Q: What is the starting design, and how does it sit? The target is a putative methylated DNA-protein cysteine methyltransferase from Moritella: MNNFDLQVFALVYQVPEGKVATYGDIAKLAGMPSHARQVGKVLSRLPADSKLPWYRIVNSQGKISLQGSRGDYQRQQLAAEGIPLSVHCTISLKTYRM

The binder is an antibody Fv: VH: QVQLQQSGPRLVRPSQTLSLTCAISGDSVSNTGYEWSWIRQSPSRGLEWLGRTFYDEEWENDYAVSVKSRITVNPDTSRNQFTLQLNSVTPEDTALYYCARRPLEVRQGEEYFDYWGQGTLVTVSS VL: QSALTQPASVSGSPGQSITISCTGTSSDVEDLDYVSWYQQHPDKAPKVLLYEVSKRPSGVSSRFSGSKSGNTASLTISGLQAEDQADYHCSSEDSDARTVFGGGTKLTVL

Predicted structure:
Amino acid sequence: MNNFDLQVFALVYQVPEGKVATYGDIAKLAGMPSHARQVGKVLSRLPADSKLPWYRIVNSQGKISLQGSRGDYQRQQLAAEGIPLSVHCTISLKTYRM
Amino acid sequence: QVQLQQSGPRLVRPSQTLSLTCAISGDSVSNTGYEWSWIRQSPSRGLEWLGRTFYDEEWENDYAVSVKSRITVNPDTSRNQFTLQLNSVTPEDTALYYCARRPLEVRQGEEYFDYWGQGTLVTVSS
Amino acid sequence: QSALTQPASVSGSPGQSITISCTGTSSDVEDLDYVSWYQQHPDKAPKVLLYEVSKRPSGVSSRFSGSKSGNTASLTISGLQAEDQADYHCSSEDSDARTVFGGGTKLTVL
């Protein structure tokens, strides 16, 4: 586990309940604004039931693009935190971005 | 549907600046879901990624170490294009230059260069 | 010097299977979890065959398959056909999230 992975985990852990961040937000906070794709790769290796709130991380359009059970879990967790999704599976970043 | 159309001079003299343009149709250079790259190809080095530009609340650039002291990749939203500038060229910069698009952020399963320009052969010679 | 090493050339006869290797040669690219493969015919831009080691985009023949073991990724082409004669390039990212291409492999169909 490298230093970037640990930075991503620490930053994701700090995303408050009821809020979201984008992959780019996490990359910028880690000091590596070019690494949005790498943030996604780091988080994709976590088990879906990880205690890390990876499900609070969405793309720059506020969309949940994950398919299958992992995407279902993400939608369920955000709904449980009171974050509504549009019919197009988008979140208001204006309202919910940390 | 997306198309990348390249333009620029095919002959550049040593020590001058190589400048190429990639015009985009069917998408926007400011599309936050994608990055825009320059890649070149030569017999001696094969395919070589040179750098990218992308928009995420602000414009970001990332360049290959081998050229980062000489390269600039600039977006132009008004013309919907992006340019390559490579300063102080030598004959070793002779190559076939491509522009290409790739998804910037994690998406389900499609992180590859999906659209490429037609290629521009640039010769650096006296 | 690419951090990804491919054989310069491979050859095979129609109907045979061939494999092209792509080996990470530095600590920056030793774990190849997100390797892509591109096919390039003469005078054409590269076209993706595989991504994430073994996934095929829509429209790519199932004759193309991929695998990874340790720091080596492999592209396998089964049922070799004349139109498979082309250059093949692997691609990944280094530890700074910069794109790296292998040196390329010329496939000759005999």

A: Every structure and binding outcome here is a prediction, with no measurement behind it. H: and L: mark the binder's heavy and light chains, each numbered sequentially; target residues have no prefix.

The interface centres on R37, in a target helix. It forms salt bridges with H:E35 and L:E93 and hydrogen bonds with the CDR-H3 backbone. CDR-H2 covers K28, P33 and S34, while H:E105 lies along loop residues N59 and S60. This design is the initial running best.

Q: Does H:Q108S bring about stronger binding than the running best?

A: No, predicted binding is about the same. In CDR-H3, glutamine hydrogen-bonds to the Q67 backbone. Serine only grazes S65, but the H:R107 backbone gains a bond to that residue, perhaps compensating. The swap is not kept.

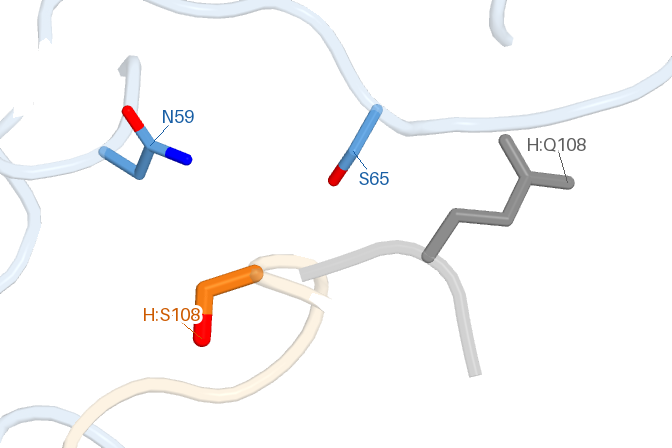
H:Q108S near N59 and S65, with the old binder overlaid on the new pose, the old side chain gray, the new orange and target residues blue. These views use one predicted model apiece and draw its polar contacts as dashes; the discussion ignores those that don't recur across predictions.

Q: Is H:L104R/H:E105Y a gain-of-affinity pair?

A: No, it reduces predicted affinity. Beforehand, these CDR-H3 residues hold R37 through the H:L104 backbone and S60 through H:E105's hydrogen bonds. The variant has no reliable pose, so contacts cannot explain the loss or assign it to either swap.

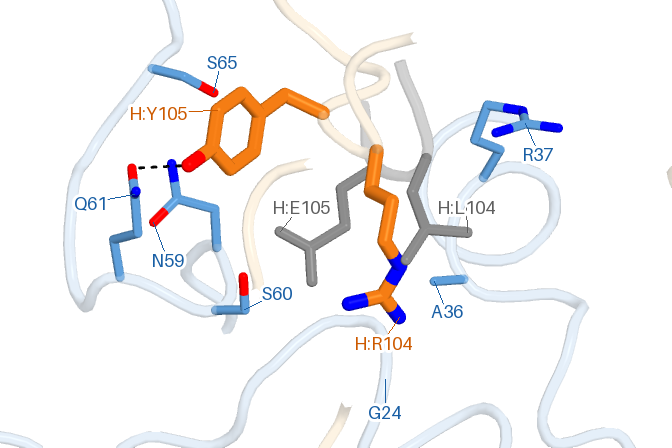
H:L104R/H:E105Y with G24, R37, N59 and S60.

Q: Is the H:D56Y/L:E93L variant a stronger or weaker binder?

A: Far weaker, as modelled. H:D56 in CDR-H2 normally pairs with K28, and L:E93 in CDR-L3 with R37 and K41. The new pose is uncertain, but neither replacement carries a charge, so lost salt bridges are a plausible cause.

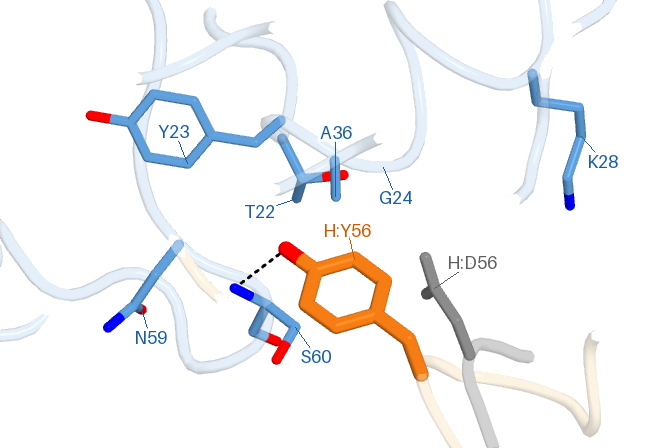
H:D56Y with target residues including Y23, G24 and K28.

Q: Would H:E60Y make the binder better?

A: Probably, yes, by a large predicted margin. This CDR-H2 glutamate rests against P33, whereas tyrosine lies against both P33 and K28. An aromatic face likely suits the proline ring and lysine's hydrocarbon stem. Framework residue H:D62 also gains a hydrogen bond to S34. This becomes the running best.

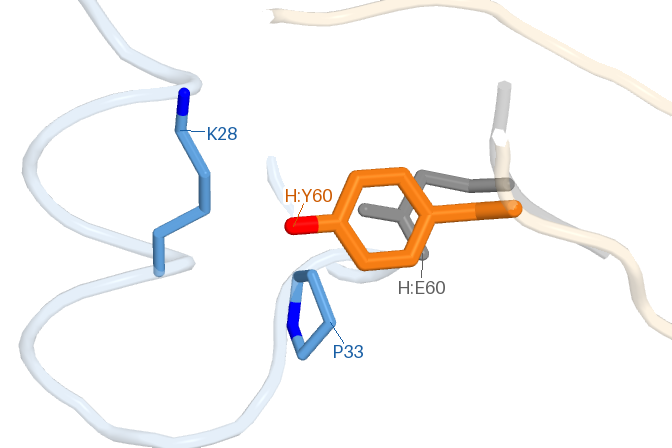
H:E60Y beside K28 and P33.

Q: Does H:G33R strengthen binding over that design?

A: No, predicted binding weakens sharply. Glycine in CDR-H1 just brushes S60; arginine reaches Q61, and H:T32 gains a hydrogen bond to S60. These contacts do not explain the drop, though positive charge may be unwelcome at this spot.

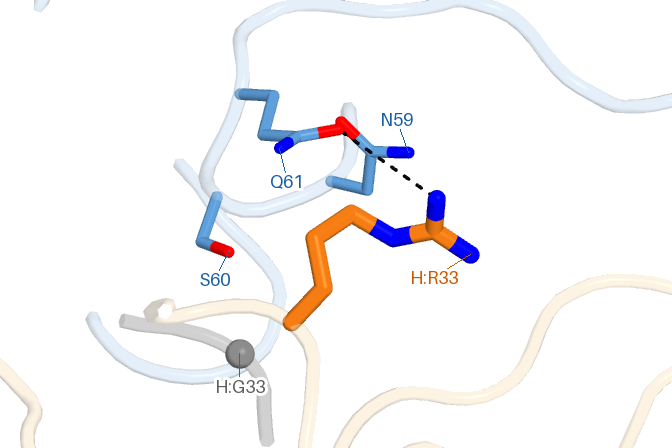
H:G33R beside N59, S60 and Q61.

Q: Is H:L104R alone a gain-of-affinity swap?

A: Yes, predicted affinity improves, and it joins H:E60Y in the running best. Arginine keeps leucine's backbone-to-backbone hydrogen bond with R37 and adds a bond to the P33 backbone, which leucine's side chain cannot make. That may outweigh H:T32 losing its backbone bond to S60. The result casts suspicion on H:E105Y in the earlier pair, although that trial lacked H:Y60.

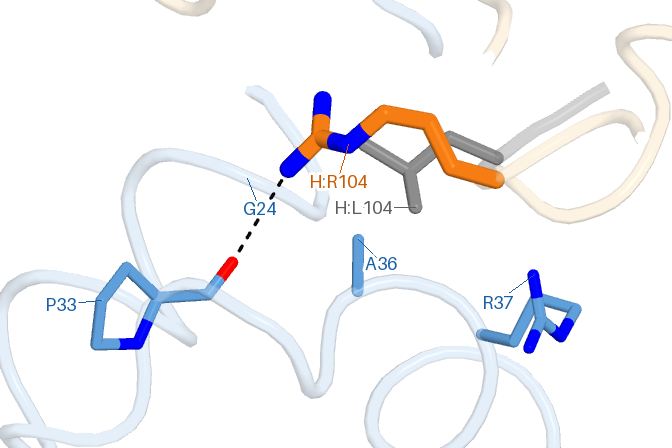
H:L104R with G24, P33, A36 and R37.

Q: Is the H:Y60V variant stronger or weaker than the running best?

A: Weaker, by prediction. Valine gives up tyrosine's contact with K28 and P33 and scarcely reaches S34. Hydrogen bonds from H:D56 to K28 and H:D62 to S34 also disappear. Hydrophobicity alone seems insufficient without the ring's reach, and tyrosine stays.

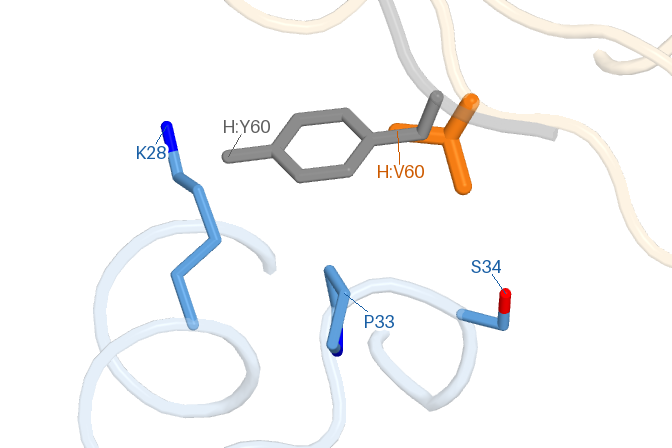
H:Y60V with K28, P33 and S34.

Q: Would H:D56P improve the binder?

A: Probably not; it looks far worse in the prediction. Aspartate makes salt bridges with K28 and R97 and bonds to K28 through its backbone. Proline retains only a glancing contact with K28. It removes the charge, and its rigid ring may also distort CDR-H2.

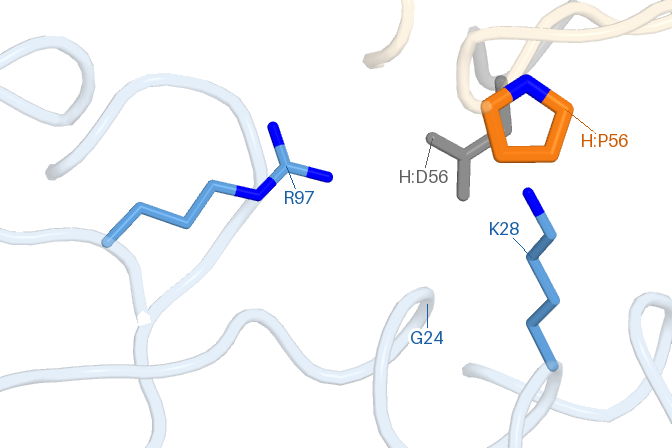
H:D56P with G24, K28 and R97.

Q: Does L:E52V/L:A97G bring about stronger binding?

A: No, computed binding weakens. L:E52 in CDR-L2 has no lasting target contact, nor does its replacement. L:A97 rests against H35, whereas glycine only skims H35, R37 and Q38. H:R104 also loses its bond to P33. Removing the methyl group may loosen CDR-L3, but the trial does not separate the swaps.

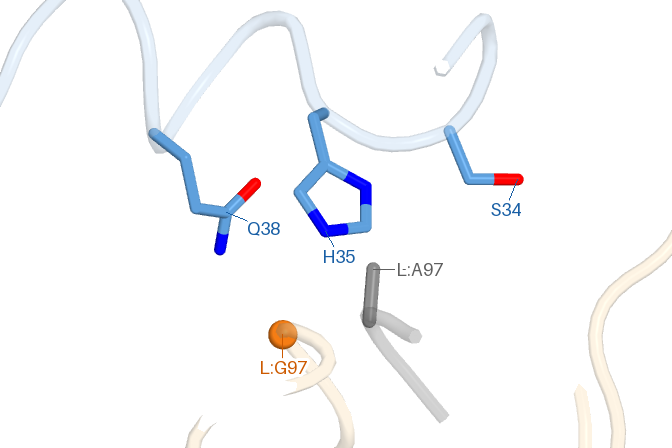
L:A97G with S34, H35 and Q38.

Q: Is H:P103Y a gain-of-affinity swap?

A: No, it lowers modelled affinity. Proline's backbone hydrogen-bonds to R37; tyrosine bonds to N59 instead. R37 also loses its salt bridge with H:E35 and its backbone bond with H:R104. Proline probably holds CDR-H3 in a shape that fits around R37.

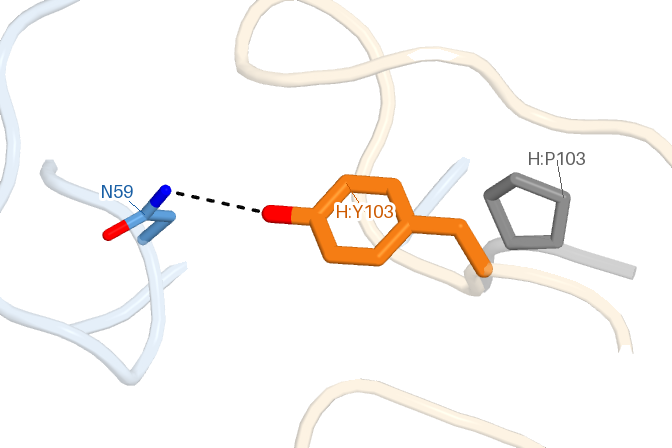
H:P103Y beside N59.

Q: Is H:F54Y/L:D33T a stronger or weaker binder than the running best?

A: Weaker, as predicted. Phenylalanine in CDR-H2 sits against P33 and S34, and tyrosine trades that for a hydrogen bond to the S34 backbone. In CDR-L1, threonine loses aspartate's faint contact with K41. Either disturbed packing or the missing charge could be responsible.

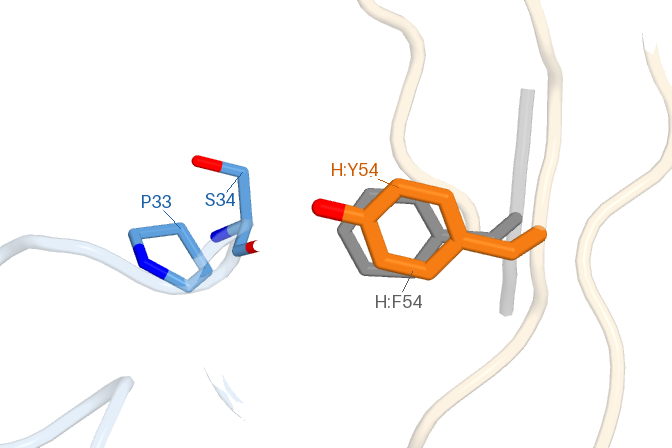
H:F54Y beside P33 and S34.

Q: Would H:R52K/H:F54G make the binder better?

A: Probably not; its predicted binding is far worse. H:R52 sits close to the similarly charged R37, while lysine bonds to the S34 backbone. Glycine, however, abandons phenylalanine's contacts with P33 and S34, and the salt bridge between H:E35 and R37 disappears. Those losses may dominate, though neither swap is isolated.

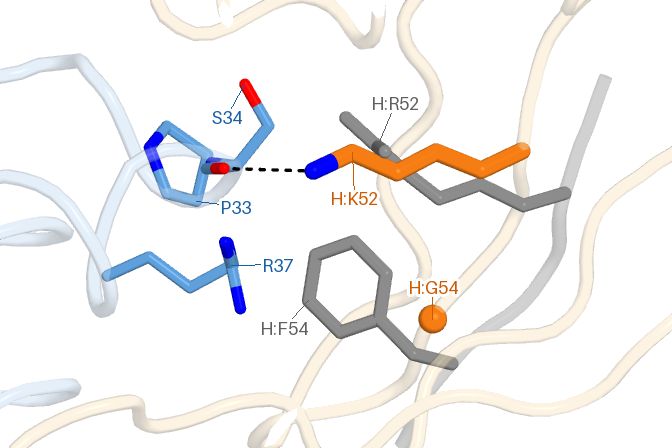
H:R52K/H:F54G with P33, S34 and R37.

Q: Does H:G33L/L:E93D give stronger binding than the running best?

A: Yes, stronger binding is predicted, and both swaps carry forward. Where glycine hardly meets S60, leucine settles against N59 and Q61. Aspartate preserves glutamate's salt bridge to R37 and hydrogen bond to Q38. The added packing is a plausible contributor, but credit belongs to the pair. Since leucine fits, bulk alone seems unlikely to explain the result for H:G33R.

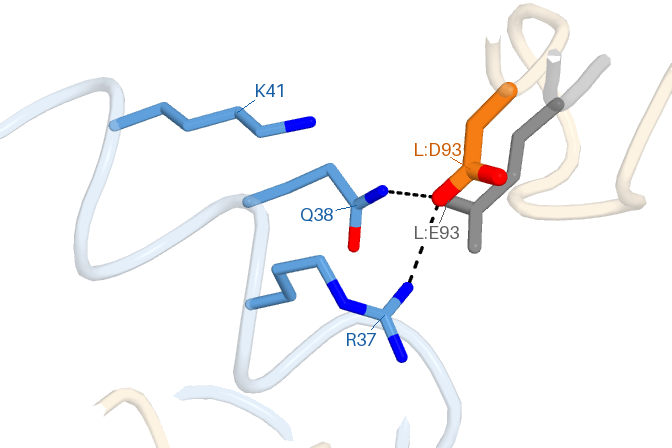
L:E93D with R37, Q38 and K41.

Q: Is H:E111D/L:D93E a gain-of-affinity pair?

A: Yes, computed affinity improves, making this the running best. In CDR-H3, H:E111 pairs with both R37 and K41, while the shorter aspartate keeps only R37. The restored L:E93 picks up K41 while still holding R37 and Q38, and H:Q108 gains a bond to the Q67 backbone. The acids may share these basic residues better this way, though their separate effects are unknown.

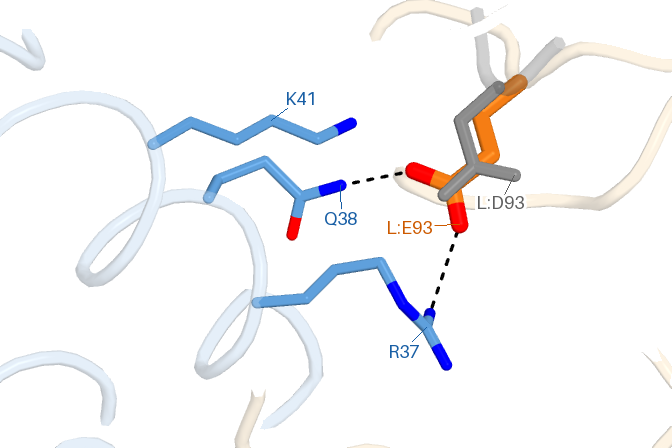
L:D93E with R37, Q38 and K41.

Q: Is the H:F54I/L:E93L variant stronger or weaker?

A: Far weaker, according to the prediction. Isoleucine touches S34 as phenylalanine does. Leucine leans on R37 but forfeits glutamate's salt bridges to R37 and K41 and its hydrogen bond to Q38. Both trials containing L:E93L fall steeply, suggesting that the acid matters, although each includes another swap.

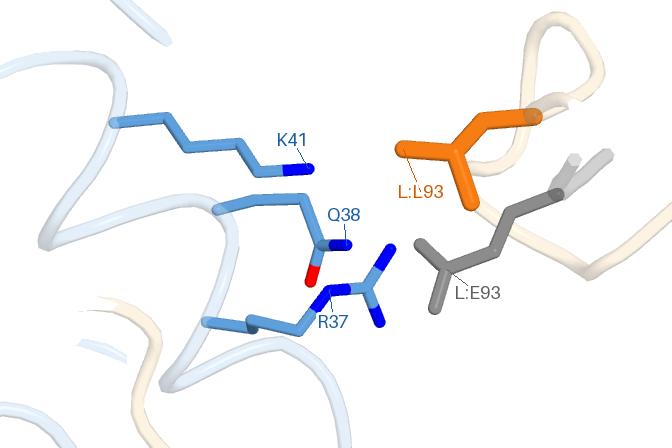
L:E93L with R37, Q38 and K41.

Q: Which design ranks best overall?

A: The one carrying H:G33L/H:E60Y/H:L104R/H:E111D, with a confidently modelled interface and far better predicted binding than the start: VH: QVQLQQSGPRLVRPSQTLSLTCAISGDSVSNTLYEWSWIRQSPSRGLEWLGRTFYDEEWYNDYAVSVKSRITVNPDTSRNQFTLQLNSVTPEDTALYYCARRPREVRQGEDYFDYWGQGTLVTVSS VL: QSALTQPASVSGSPGQSITISCTGTSSDVEDLDYVSWYQQHPDKAPKVLLYEVSKRPSGVSSRFSGSKSGNTASLTISGLQAEDQADYHCSSEDSDARTVFGGGTKLTVL

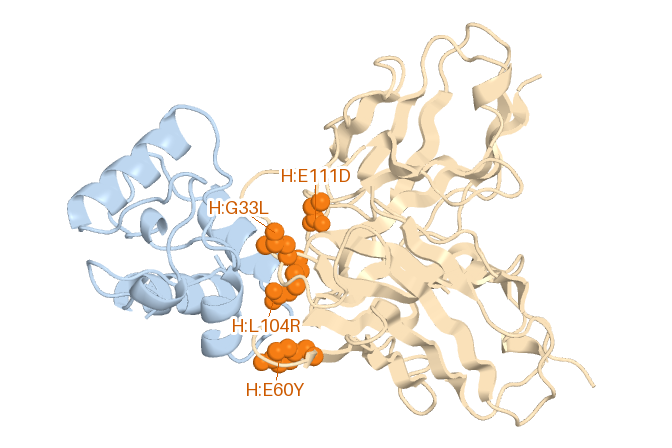
The whole final complex, with the target pale blue, the binder pale orange and side chains that differ from the start as orange spheres.

Q: What does this target want from a binder?

A: The predictions favor acids facing its basic residues: H:E35, H:D111 and L:E93 around R37, with L:E93 also reaching K41, and H:D56 and H:E57 beside K28 and R97. They favor an aromatic H:Y60 across K28 and P33, and H:P103 followed by the long, polar H:R104 where the backbone holds R37. With less certainty, because the evidence comes from paired swaps, they favor nonpolar contacts from H:L33 at N59 and Q61, H:F54 at S34 and L:A97 at H35, plus hydrogen bonding from H:E105 to S60.

They argue against replacing H:D56 or L:E93 with uncharged residues, shrinking the CDR-H2 aromatics, putting arginine in place of H:L33, or gaining a peripheral hydrogen bond at the expense of the network around R37.